User: A tyrosine on one of the target's helices stands out among the charged and nonpolar side chains of this site. The target is a ParB N-terminal domain-containing protein from the Bacillus cereus group, and its partner is a 93-residue minibinder.

Target: MLIDIQKIKVSDRIRKEFGNIEELANDIKENGLINPPVVTTEHELIAGERRLRACKHLNYQQIEVRVMSVRDYEHKLKIEIGENEHRKEFT

Starting binder: MMEKLLKTLREAAKKSKKAFKKAFKIIIRYLRKQLKKNLSLEELYELKEFALKTQSIFQEFLDDNPTDEELYKMALQLFYARRKIDEKIKEKQ

How should I read the comparisons?

Advisor: Every structure and outcome here is computed by a model, with no binding measurement behind it. Each step mutates the incumbent, the best design so far, and is compared with it. Mutations always belong to the binder.

User: True or false: the P66E+R83K variant binds less tightly than the starting design.

Advisor: False; predicted binding is roughly equal. In the binder's loop, E66 keeps proline's contact with target N35 and adds a salt bridge to target R51. On helix 4, K83 pairs with target E44 where arginine paired with E42. The effects may be small or may cancel, and the incumbent stays.

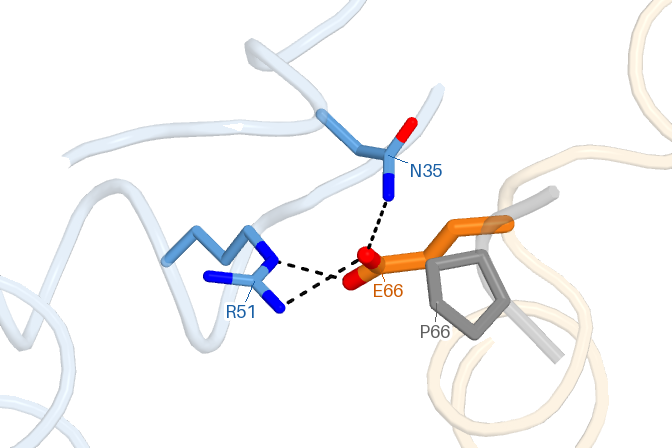
P66E beside target N35 and R51, with the old side chain gray, the new one orange and target residues blue. Each close-up shows one of several predicted models, with close polar atoms joined by dashes; the text follows the consensus of the predictions, so the two can differ.

User: Does L52F+Q59I+P66N make this a better binder?

Advisor: No, a worse one by prediction. Originally, L52 and Q59 on helix 3 meet target D12 and the I46 backbone, while P66 meets target N35. The variant cannot be placed reliably, so its contacts cannot tell us which mutation is responsible.

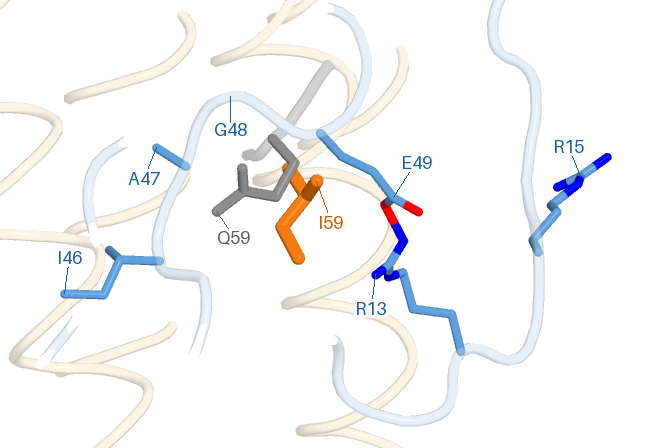
Q59I with target R15, I46, A47 and E49.

User: Would L76R+F79W help or hurt the interaction?

Advisor: Hurt, the model says. On helix 4, L76 lies against target I46, M68 and Y73, and F79 against target T40, E44 and V70. No dependable arrangement emerges for the variant. A charge in that largely nonpolar patch is a plausible cause, though the bulkier tryptophan could contribute.

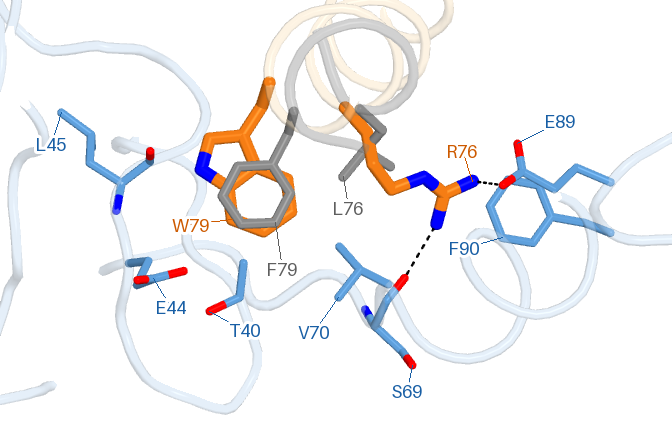
L76R+F79W with target T40, E44, S69 and V70.

User: Is K36E an upgrade?

Advisor: No, more of a predicted sidegrade. K36 on helix 2 rests against target I81, whereas glutamate only grazes target K88. Tolerance of a charge reversal suggests that this position contributes little.

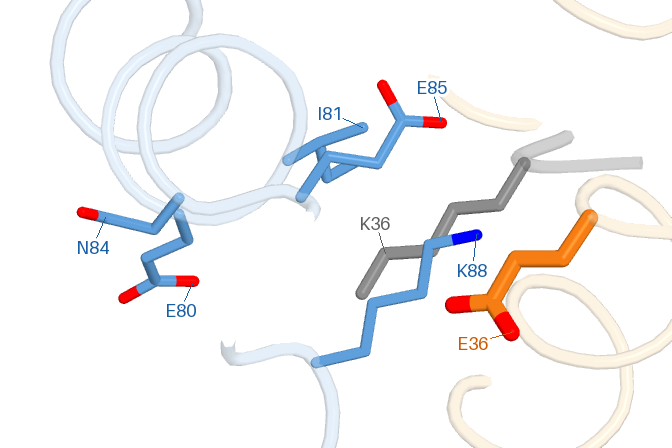
K36E with target E80, I81 and K88.

User: True or false: Y80G binds less tightly than the incumbent.

Advisor: False; it is predicted to bind far more tightly and becomes the incumbent. The helix 4 tyrosine lies against target E74 and L77, which glycine hardly reaches. On helix 3, Q55 and S56 gain hydrogen bonds to target S11 and D12 respectively, while L52 leaves D12. Removing the ring may let the binder settle differently.

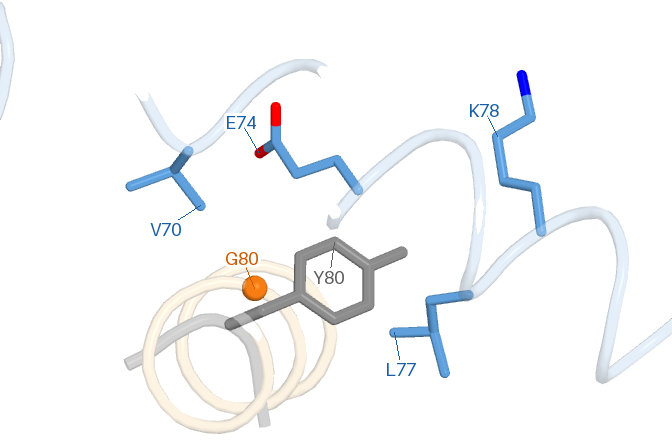
Y80G with target V70, E74 and L77.

User: Does S56A+Q59K+L62H make this a better binder?

Advisor: No, the prediction is worse. Among these helix 3 mutations, A56 keeps contact with target I14 but loses serine's hydrogen bonds to target D12 and the R15 backbone. K59 trades bonds to the target's L45 and I46 backbone for salt bridges with D12 and E49. H62 meets target A47 as leucine does. The new charge pairs may not repay the lost hydrogen bonds.

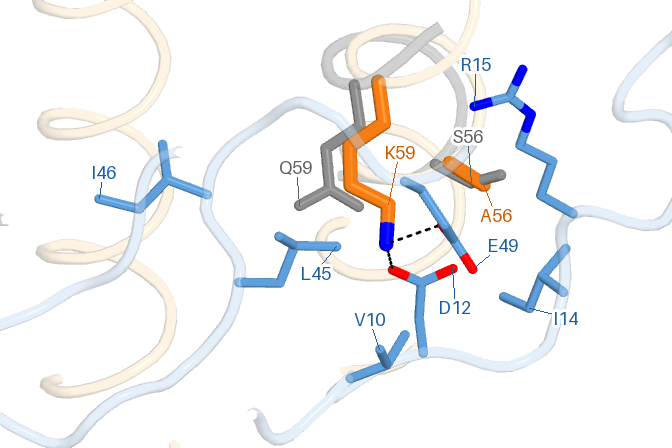
Q59K and S56A with target D12, I14, I46 and E49.

User: Would P66I+K73Q help or hurt?

Advisor: Help, in the model, and both mutations carry forward. The incumbent's loop proline has no consistent partner, while isoleucine rests against target N35. On helix 4, Q73 gives up lysine's contact with target Y73 and just brushes target M68. Binder K36 also gains a salt bridge to target E80. Better loop packing may matter, but neither mutation is tested alone.

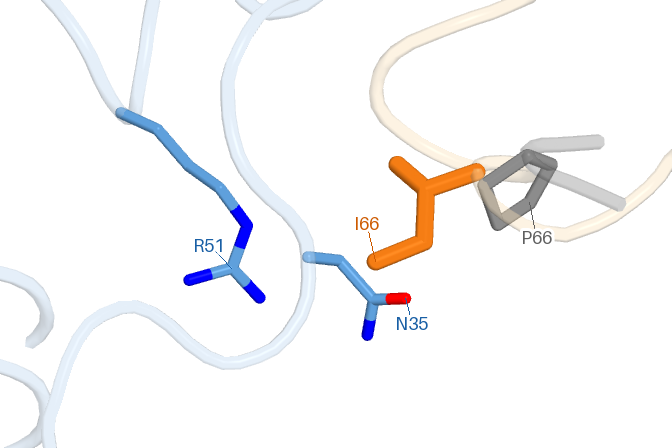
P66I with target N35 and R51.

User: Is Q59I by itself an upgrade?

Advisor: No, a large predicted downgrade. Glutamine hydrogen-bonds to the target backbone at L45 and I46, while isoleucine only skims target R15, I46 and E49. Exposed backbone favors a polar partner, and a hydrocarbon side chain cannot be one, which probably explains the loss.

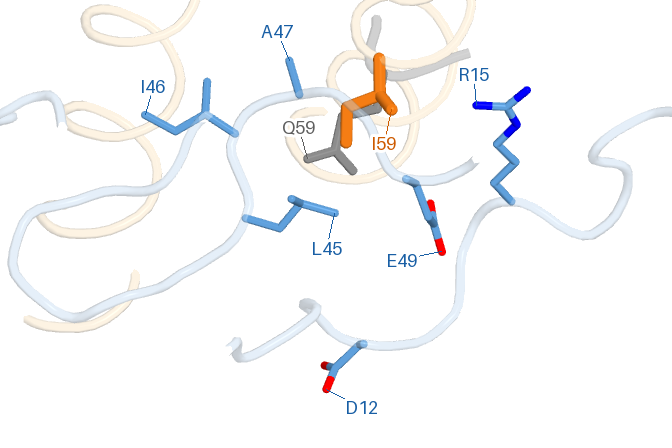
Q59I with target R15, L45, I46 and E49.

User: True or false: G80Y binds less tightly than the incumbent.

Advisor: False; computed binding is about equal, so glycine stays. The restored ring contacts target V70, Y73, E74 and L77, all nearly out of glycine's reach, and hydrogen-bonds to E74. The binder shifts, losing its links to target S11 and E80. Glycine's earlier advantage seems to depend on the surrounding sequence.

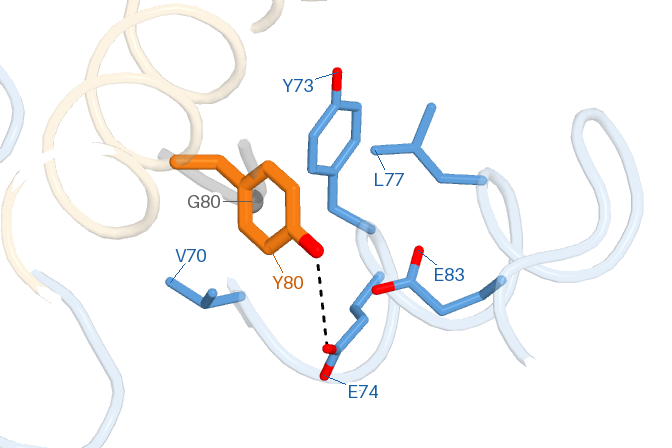
G80Y with target V70, Y73, E74 and L77.

User: Does K36R make this a better binder?

Advisor: No, it is predicted to be no different. Arginine loses lysine's salt bridge to target E80 and makes only glancing contact with target K88. That bridge appears dispensable, perhaps because exposed charges are already well served by water.

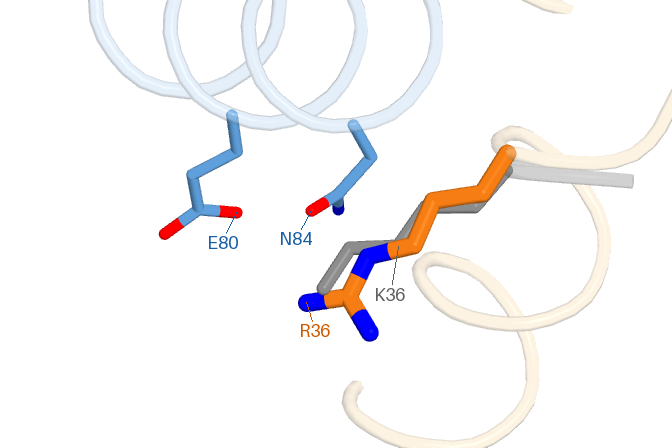
K36R with target E80 and N84.

User: Would R83K alone help or hurt?

Advisor: Hurt, by prediction. Here R83 bridges target E42 and E74 and lies against V70, while lysine keeps only the E42 bridge. Arginine's broad charged group can span two acids. In the starting design it bridges only one, which may be why the swap is tolerated there alongside P66E.

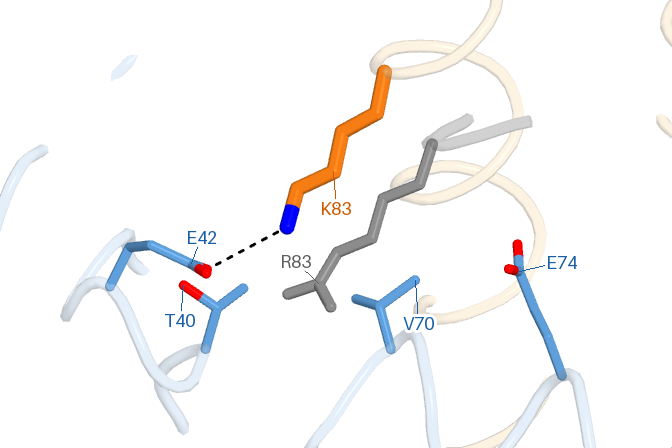
R83K with target E42, V70 and E74.

User: Is Q55T+G80W an upgrade?

Advisor: No, a modelled downgrade. The shorter T55 loses glutamine's hydrogen bond to target S11 and scarcely reaches D12. W80 adds packing against target Y73, E74 and L77, but binder S56 loses its bond to target D12. The added bulk may not offset the polar losses, though the two mutations cannot be separated.

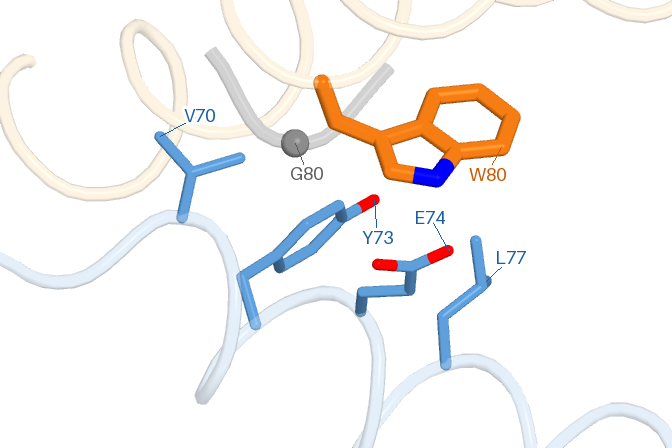
G80W with target Y73, E74 and L77.

User: True or false: L76W+G80F binds less tightly than the incumbent.

Advisor: True, it is expected to bind far less tightly. In the incumbent, L76 sits against target M68 and V70, with G80 making little contact one turn along the helix. The model finds no trustworthy placement for the variant, so crowding by two large rings is only a guess.

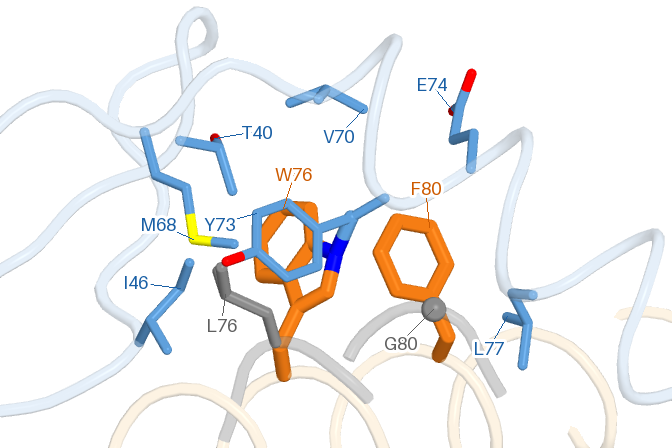
L76W+G80F with target M68, V70, Y73 and L77.

User: Does S56M make this a better binder?

Advisor: No, a worse one in the model. Methionine lies against target I14 and R15 but loses serine's hydrogen bonds to target D12 and the R15 backbone. Together with the earlier variant containing alanine, this suggests that a small hydroxyl suits this target loop.

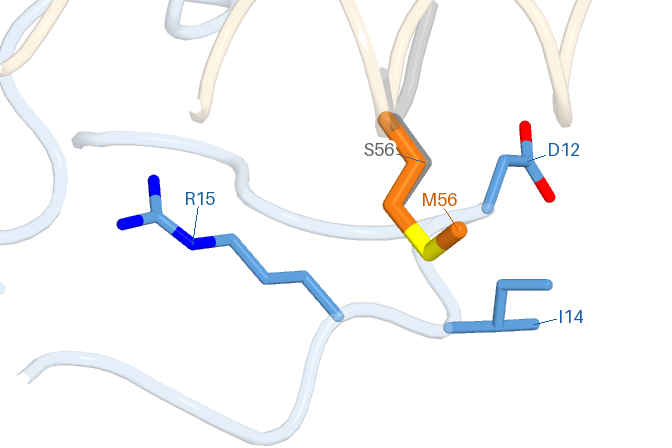
S56M with target D12, I14 and R15.

User: Would Q55D+F58L+G80Y help or hurt?

Advisor: Help, according to the prediction, making this the new incumbent. D55 replaces a hydrogen bond to target S11 with a salt bridge to target R13. Position 58, also on helix 3, has no lasting target contact before or after. Unlike glycine, Y80 lies firmly against target V70, Y73 and E74, hydrogen-bonding to E74. The binder shifts, bringing its L52 against target I14. Since G80Y alone is neutral, the gain seems to need at least one of the other mutations, with the new charge pair a plausible contributor.

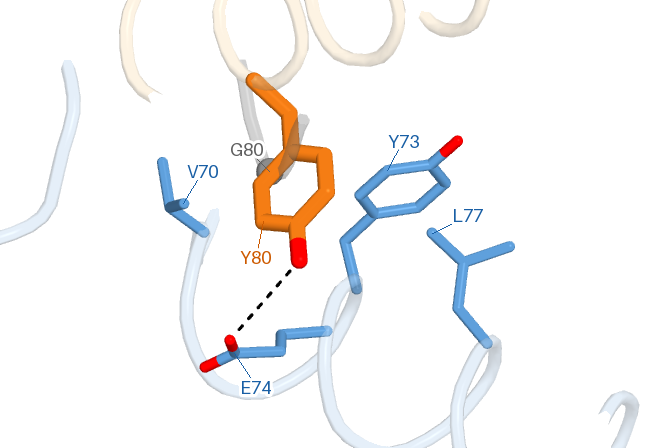
G80Y with target V70, Y73, E74 and L77.

User: Is E69Y+L76F an upgrade?

Advisor: No, a steep predicted downgrade. On helix 4, Y69 loses glutamate's salt bridge with target R66 and hardly contacts it. F76 keeps leucine's partners, target M68, V70 and Y73, and adds I46 and S69. Touching more residues need not mean fitting better: the lost bridge, the larger ring or both could be at fault.

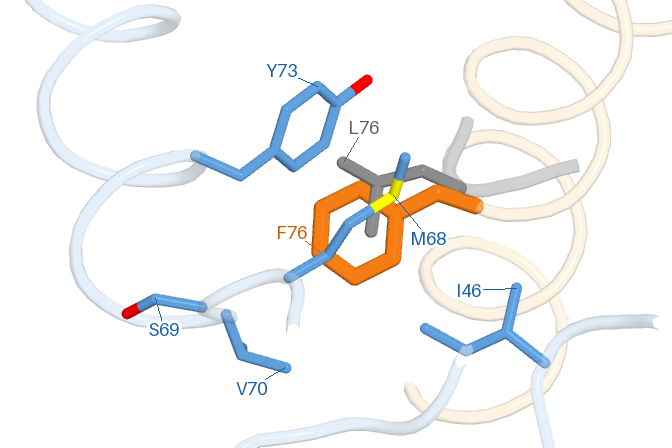
L76F with target I46, M68, S69, V70 and Y73.

User: True or false: D55P+E60K binds less tightly than the incumbent.

Advisor: True, and the computed drop is large. P55 loses the salt bridge to target R13, and proline tends to disrupt helices. K60 still contacts target R15, but now puts a positive charge beside it. Both mutations remove acids from helix 3 where it faces arginines, which is probably unfavorable.

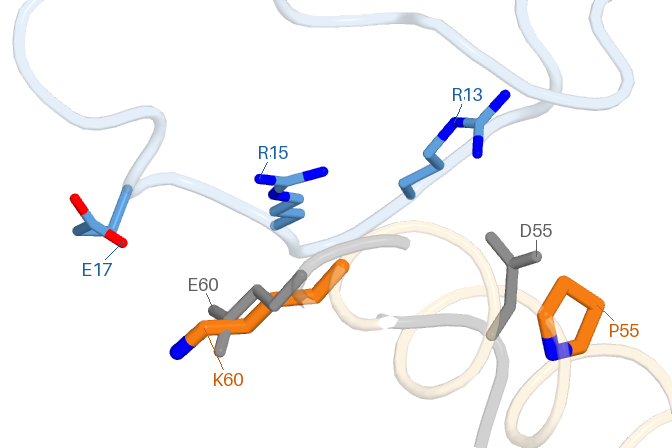
D55P+E60K with target R13, R15 and E17.

User: Does A75I+Y80F make this a better binder?

Advisor: No, a much worse one by prediction. On helix 4, I75 presses against target I46 and A47, which alanine only brushes. F80 keeps the ring contacts but lacks the hydroxyl that bonds to target E74, and binder K84 loses its salt bridge to that same residue. Crowding at position 75 and weaker polar pairing are both possible causes.

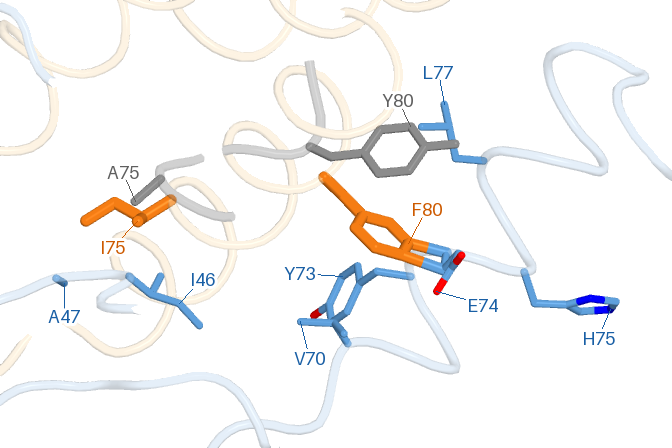
A75I+Y80F with target I46, A47, Y73 and E74.

User: Would D55W help or hurt?

Advisor: Hurt, and badly, in the model. Tryptophan lies against target I46 instead of pairing with target R13. This single mutation suggests that a small acid suits the spot much better than a large aromatic ring.

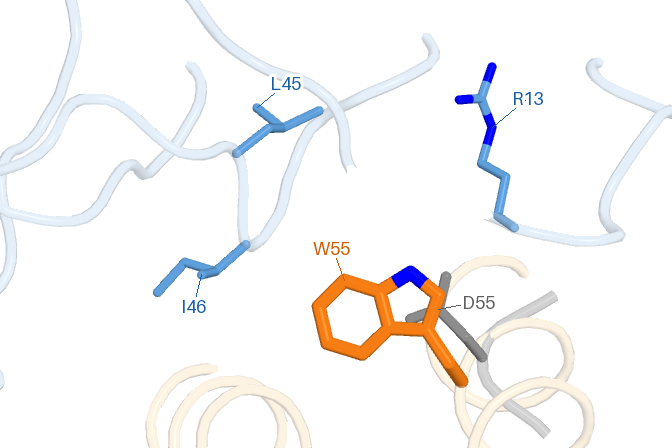
D55W with target R13, L45 and I46.

User: Which design is best overall?

Advisor: The incumbent carrying Q55D+F58L+P66I+K73Q, with position 80 back at its original tyrosine. It is predicted to be far better than the start, and its interface is modelled with confidence.

Final binder: MMEKLLKTLREAAKKSKKAFKKAFKIIIRYLRKQLKKNLSLEELYELKEFALKTDSILQEFLDDNITDEELYQMALQLFYARRKIDEKIKEKQ

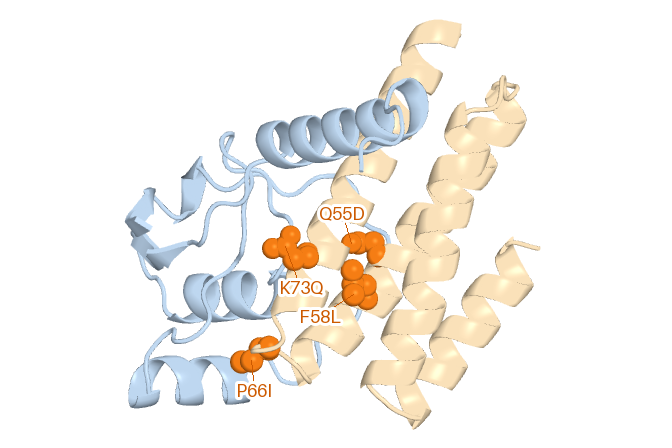
The final complex, with the target pale blue, the binder pale orange and side chains that differ from the start as orange spheres.

User: What does this target want from a binder?

Advisor: The predictions favor polar partners along binder helix 3. Glutamine at 59 bonds to the target backbone at I46, aspartate at 55 pairs with target R13, and acids at 60 and 63 face target R15. Serine is preferred to methionine at 56. In the following loop, isoleucine at 66 rests against target N35 and R51, though its benefit appears only together with K73Q.

On helix 4, they favor keeping L76 and F79 against the target patch around I46, M68 and V70, with Y72 beside target V38 and A47. Charges flank this core: E69 pairs with target R66, and R83 and K84 with target glutamates. Position 80 accepts glycine or tyrosine depending on context, while position 36 on helix 2 tolerates either charge.

The clearest things to avoid are hydrophobic replacements at binder positions 55, 56 and 59, and lysine at 83 where arginine spans two acids. Combined mutations also warn, less directly, against a charge or large ring at 76, extra bulk at 75, losing the acid at 69, and proline or added positive charge where helix 3 meets the target's arginines.